# Substitutions in a minibinder against CheW

The target was the chemotaxis protein CheW from Oceanospirillaceae.

Target sequence: MNAQKWLTFRLDETCYCLPVRQVREVAHFQPPEPVPGAPAVVSGIINQRGDVVTVLDGRALLGQAAQEATDDSRIMTLELEHEVVGMVIDQVQEIIELNESDIEPPAQTQALILGTYQQGDELLVALNADQLGKLPEADG

Starting binder sequence: RRRRRRRLPDGGYDVLVHTADGEDYAFRIAPSDDDDDDDEVEEFAEEFAEMMRRNFPDGDVRV

Predicted complex (target, then binder):
Amino acid sequence: MNAQKWLTFRLDETCYCLPVRQVREVAHFQPPEPVPGAPAVVSGIINQRGDVVTVLDGRALLGQAAQEATDDSRIMTLELEHEVVGMVIDQVQEIIELNESDIEPPAQTQALILGTYQQGDELLVALNADQLGKLPEADG
Amino acid sequence: RRRRRRRLPDGGYDVLVHTADGEDYAFRIAPSDDDDDDDEVEEFAEEFAEMMRRNFPDGDVRV
């Protein structure tokens, strides 16, 4: 009973997952407020119950082709150890159960990528969500 | 506009899971920001709760 639950989601044609316990909120997409001078991966900010939350563009962050949001698009807010960060995703898919030890590490260490997990015919890319809080913050 | 679950003041829903192991999860399903498509928010909250019930069969899932 040590397997944990992971939420799967899609960006373009690639499926990703992260621990469901880190998910705070899933909202229908609305364009975040732009932040002048922010890095390109920053979609903007939103006000979530009085908190200012930075929202990342998931496609830009993970090297996927740009695309306009659709009715399936969501902003997934993640509660990290010291901050809350949002990410625009194309679609919430499902919850799976896996042990982190079953994740196959990438050939080269990448800060954001824990590795891959094969579920049937789907290859899932497991993310290290805590690294989302280390992305560039524009100063000013 | 029909509401089936406990609608929060901002128009969203909480999906609450108390697992058999004593852990608690709380997931907020939120509208975009306006009153467009309140039925879609409720529908997604129900789908998310159903997803949780499938994955926490011995737990207590509330919307």

All structures and binding outcomes described here were computed rather than measured.

## The helix and the loops

The first variant combined A26V, in the binder's second strand, with N55G, at the end of its helix. Ala26 had grazed target Val23 and Arg24, while Asn55 had hydrogen-bonded to target Lys5 and Glu94 and rested against Ile95. The predicted effect on affinity was beneficial, and both substitutions entered the parent sequence. Gly55 kept only the backbone bond to Lys5, and binder Arg54 lost its salt bridge to Glu94, but binder Phe48 now met target Val26. Better nonpolar packing may have outweighed the polar losses, though neither substitution was tested alone.

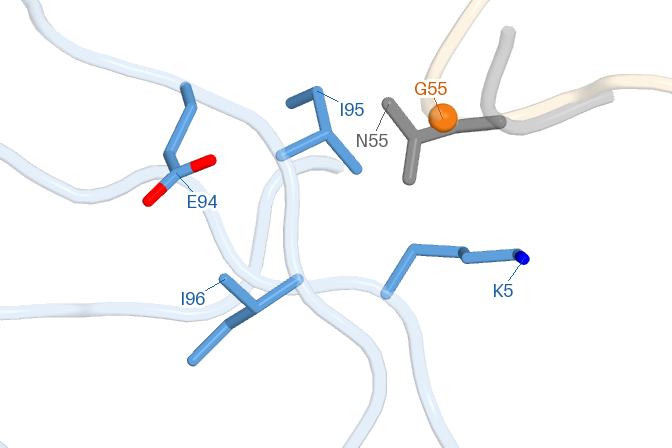
N55G, with the old side chain in gray, the new residue in orange, and target Lys5, Glu94, Ile95 and Ile96 in blue. Throughout, dashed lines are the polar contacts of just the one model drawn; the description keeps to bonds found in a majority of the models.

D10E and F56M altered two binder loops, where Asp10 had brushed target Arg49 and Phe56 had lain against target Lys5. The pair seemed to hurt predicted binding badly. No reliable binding arrangement emerged, leaving no contacts to explain the loss.

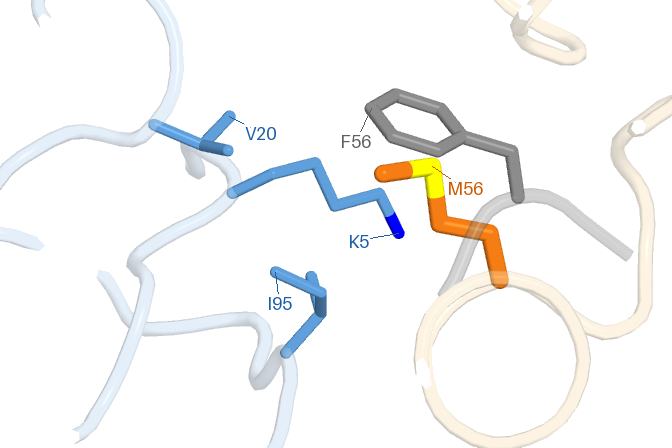
F56M beside target Lys5, Val20 and Ile95.

D10N removed the binder's charge near target Arg49, while G55N restored asparagine where glycine had bonded to target Lys5. This variant was expected to bind far more weakly than the parent sequence and could not be placed with confidence. Since the starting binder had accommodated Asn55, suspicion fell on the loss of Asp10, without proof.

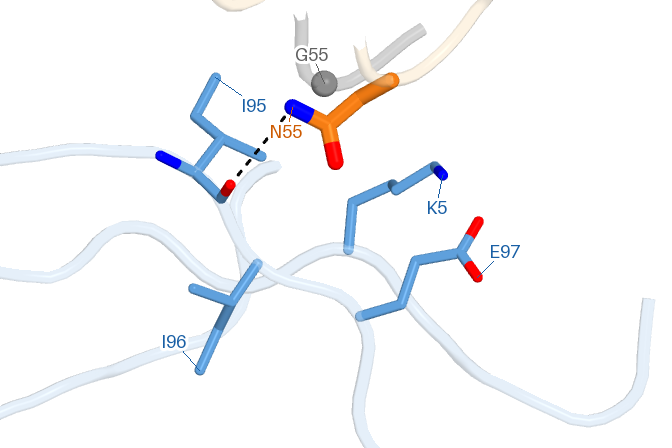
G55N beside target Lys5, Ile95, Ile96 and Glu97.

D38P, early in the binder's helix, was paired with G59A in a later loop. Neither original residue had touched the target consistently. The computed effect was favorable, and both were retained. The new residues also stayed off the interface, but binder Ala30 and Asp33 regained backbone hydrogen bonds to target His28 and Gln30, respectively. Proline often suits a helix's first turn, and alanine is less flexible than glycine, so either might have steadied the fold.

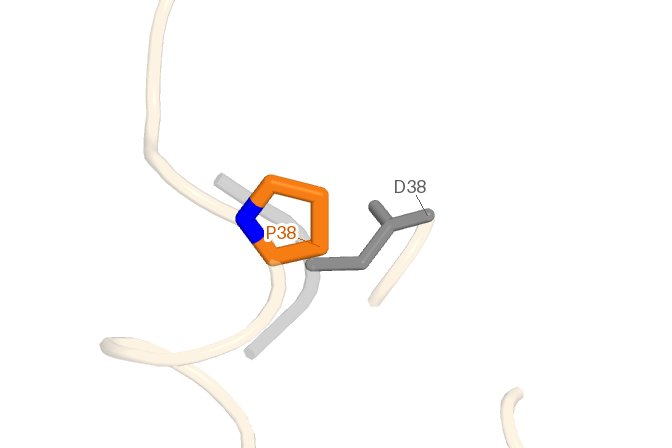
D38P, with no target residue near enough to be drawn.

## The pairing strand and its neighbors

The next variant carried A30R and F44Q. In the binder's strand, Ala30 had fitted against target Glu25 and Ala27 while pairing with the backbone of Val26 and His28. In its helix, Phe44 had covered target Val26, His28, Arg74 and Val92. The changes appeared very damaging to modelled binding, and no dependable complex resulted. Arginine may have crowded the paired strands, or polar glutamine may have replaced the ring poorly.

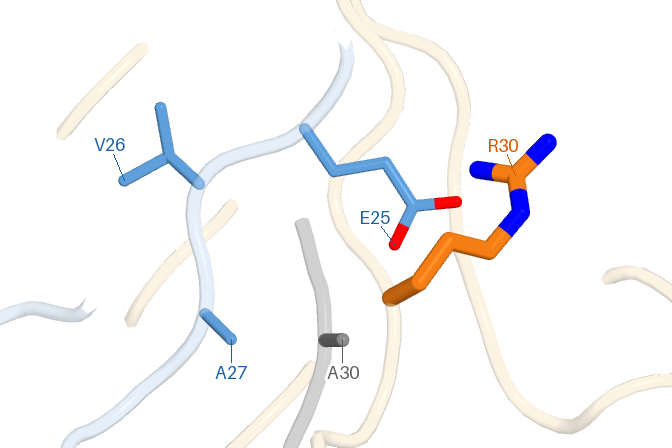
A30R beside target Glu25, Val26 and Ala27.

A30N changed the same strand-pairing alanine, and F56S removed the binder's ring from target Lys5. Much weaker binding was predicted, again without a trustworthy pose. Both substitutions put polar groups at packing positions, and either could have been responsible.

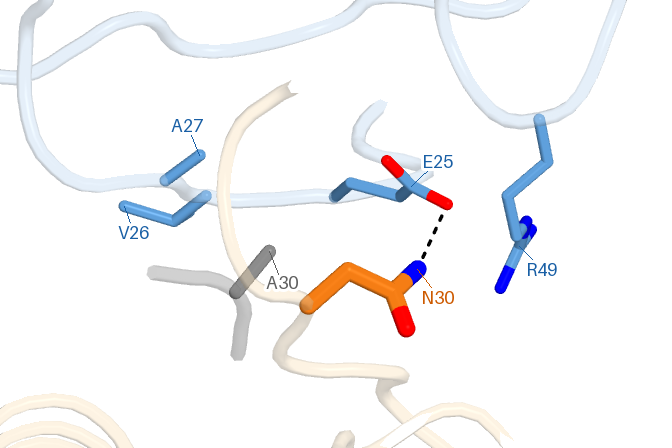
A30N beside target Glu25, Val26, Ala27 and Arg49.

S32G was made alone in the loop after the binder's strand, where serine had skimmed target His28, Phe29 and Gln30. Its predicted effect was beneficial, and it joined the parent sequence. Gly32 formed a backbone hydrogen bond to target Gln30, replacing the one from binder Asp33. Glycine's wider range of backbone angles probably let the loop approach more comfortably.

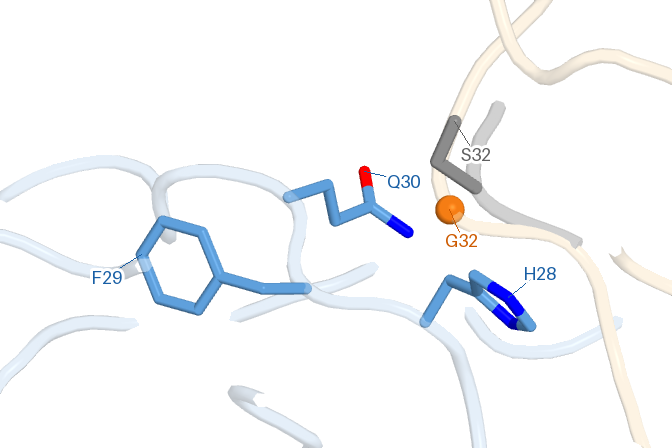
S32G beside target His28, Phe29 and Gln30.

F27W enlarged a binder strand residue lying on target Val20 and Val23, while M51N replaced a helix residue lying along target Val92, Gln93 and Glu94. Together they seemed to weaken predicted binding greatly. Trp27 kept its packing partners and hydrogen-bonded to the backbone of Val23, whereas Asn51 traded its packing for a bond to the backbone of Gln93. The added bonds presumably could not repay lost methionine packing or strain from the larger ring.

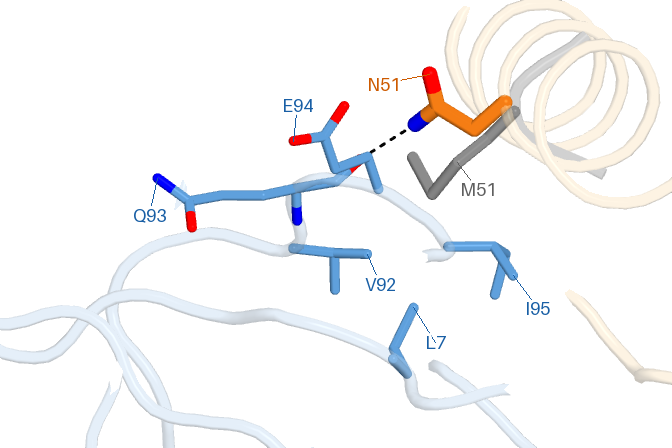
M51N beside target Leu7 and Val92 through Ile95.

A30E placed an acid where the binder's alanine had met target Glu25 and Ala27, and F44Y added a hydroxyl to the ring covering target Val26 and Val92. The variant was expected to bind more weakly than the parent sequence. Glu30 preserved strand pairing and made a salt bridge with target Arg49, but sat near the negatively charged Glu25. Tyr44 lost contact with Val92. Repulsion or poorer packing may have outweighed the new bridge.

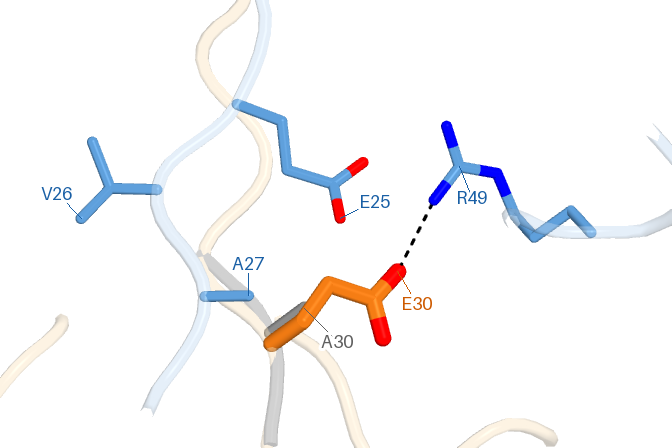
A30E beside target Glu25, Val26, Ala27 and Arg49.

## The helix face and the interface rim

G32S reverted the binder glycine bonded to target Gln30, and F44I replaced the ring spanning target Val26, His28, Arg74 and Val92. The computed effect was strongly detrimental. Ser32 leaned on His28 without bonding to Gln30, Ile44 only grazed His28 and Arg74, and binder Ala30 lost its backbone pairing with His28. The shorter, branched isoleucine probably could not fill the ring's place, while the reversion undid an earlier gain.

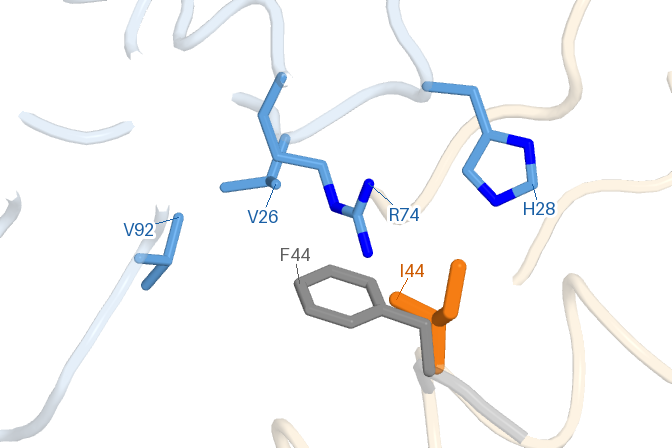
F44I beside target Val26, His28, Arg74 and Val92.

F48M changed only the binder helix residue resting on target Val26. It appeared to harm predicted binding severely. Met48 still reached Val26, but binder Phe44 lost its packing against target His28, and binder Tyr25 and Ala30 lost hydrogen bonds to target Arg21 and His28, respectively. Contacts gained elsewhere did not compensate, suggesting that the rigid ring helped position its neighbors.

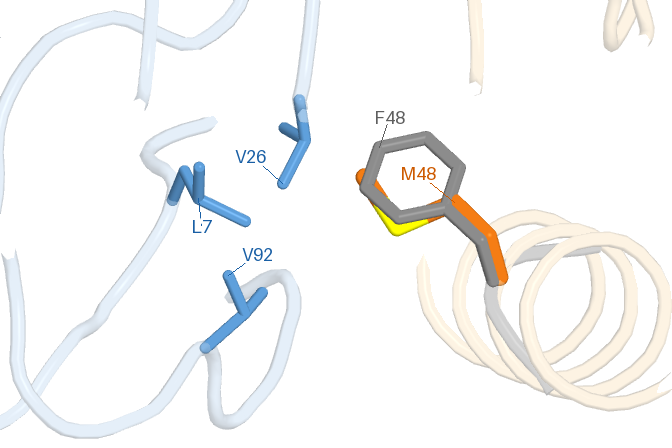
F48M beside target Leu7, Val26 and Val92.

E23A removed a binder strand residue's salt bridge to target Arg21, and F56I replaced the ring against target Lys5. Weaker binding was predicted. Ile56 still touched Lys5, but binder Tyr25 lost its hydrogen bond to Arg21, and binder Phe48 shifted from target Val26 to Val92. The interface may have settled into a poorer fit.

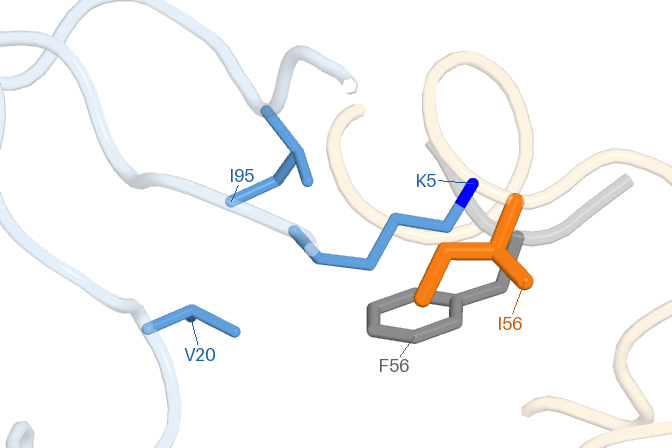
F56I beside target Lys5, Val20 and Ile95.

E23S changed only the binder glutamate paired with target Arg21. Essentially no effect on affinity was expected, and the parent sequence was kept. Ser23 made no lasting contact, yet the remaining interface held. The salt bridge thus looked dispensable, pointing toward F56I as the likelier cause of the preceding loss.

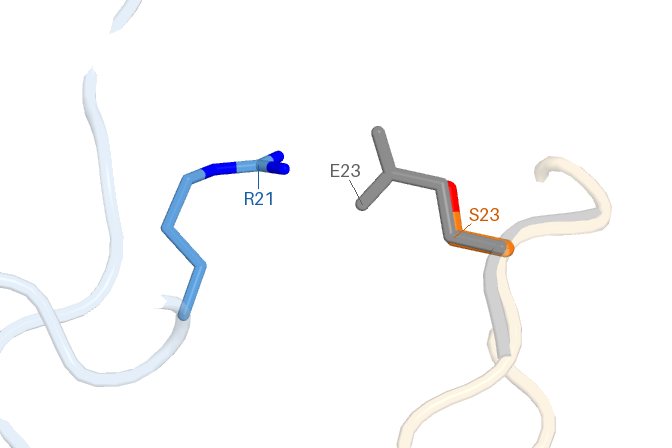
E23S beside target Arg21.

D36L replaced a binder loop residue that had brushed target His28, and M51F replaced the methionine along target Val92, Gln93 and Glu94. The pair seemed to hurt modelled binding. Leu36 packed against His28, while Phe51 kept Val92 and Gln93 but lost Glu94. A flexible chain may have followed this surface better than a ring, although losing the aspartate could also have mattered.

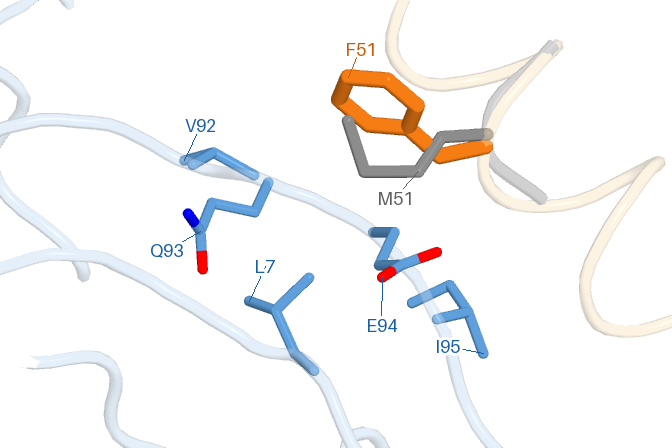
M51F beside target Leu7 and Val92 through Ile95.

R28I and F44W came next. Binder Arg28 had paired with the backbone of target Arg24 and Val26 and lain against Glu25 and the like-charged Arg49, while binder Phe44 had covered the patch around target Val26. The variant was expected to bind less tightly than the parent sequence. Ile28 kept the pairing and packing, and Trp44 added a hydrogen bond to the Val26 backbone, but binder Ala30 lost one to target His28. Tryptophan's bulk possibly disturbed the strand edge, offsetting any relief from repulsion.

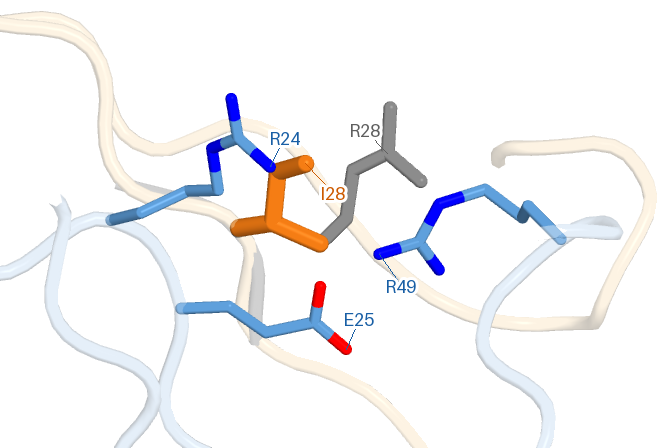
R28I beside target Arg24, Glu25 and Arg49.

E23R reversed the binder's charge opposite target Arg21, and F56Y added a hydroxyl to the ring on target Lys5. The predicted effect was detrimental. Arg23 found no steady partner, and Tyr56 stayed on Lys5. Binder Tyr25 lost its bond to Arg21, and binder Phe48 left target Val26. The same losses had accompanied F56I, hinting that position 56 influenced the wider fit, though the charge reversal may have contributed.

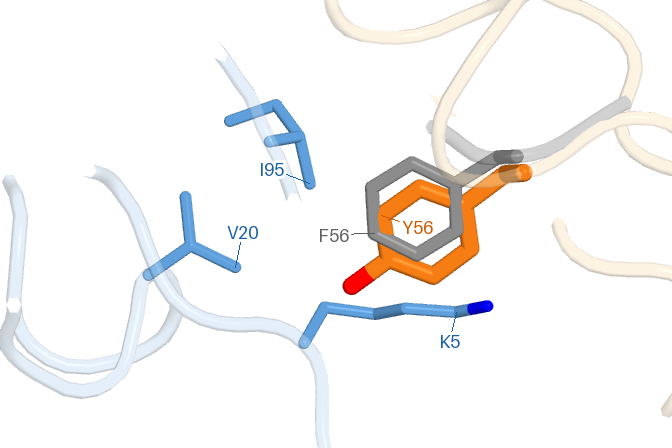
F56Y beside target Lys5, Val20 and Ile95.

F48L and F56E replaced the binder rings resting on target Val26 and Lys5, respectively. They appeared to reduce predicted binding sharply, and no convincing pose was found. Removing both rings probably cost more packing than any attraction between glutamate and lysine could restore.

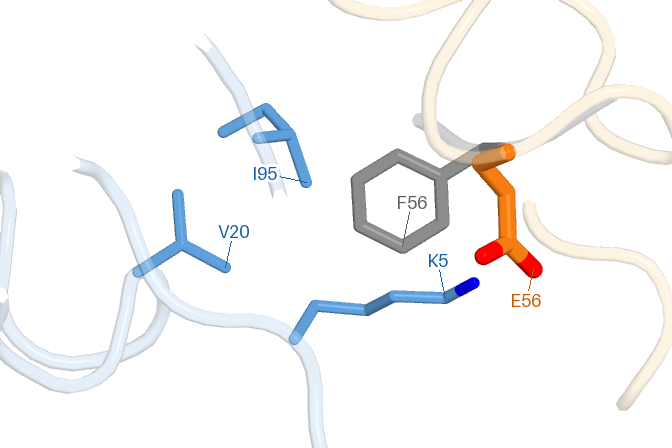
F56E, laid onto the parent sequence's pose, beside target Lys5, Val20 and Ile95.

## The interface as a whole

The best design carried A26V, S32G, D38P, N55G and G59A. It had a confidently modelled interface and was predicted to bind far better than the starting binder.

Final binder sequence: RRRRRRRLPDGGYDVLVHTADGEDYVFRIAPGDDDDDPDEVEEFAEEFAEMMRRGFPDADVRV

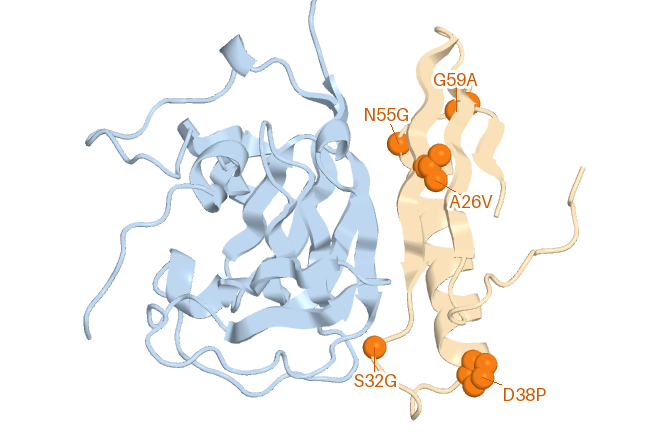
The final complex, with the target in pale blue, the binder in pale orange, and side chains that differ from the start as orange spheres.

The predictions favored a binder strand paired through the backbone of positions 28 and 30 with target Arg24, Val26 and His28, with a small alanine at 30 and glycine at 32. Around it, they favored phenylalanine at binder positions 27, 44, 48 and 56, and flexible methionine at 51. Binder Asp10, which ultimately formed a salt bridge with target Arg49, also seemed worth keeping, whereas Glu23 was replaceable by serine. Among the favored residues, only Gly32 and Phe48 were supported by single substitutions.

The predictions disfavored variants with larger polar residues at position 30, substitutes for the interface phenylalanines, or new hydrogen bonds and salt bridges gained at the expense of close packing.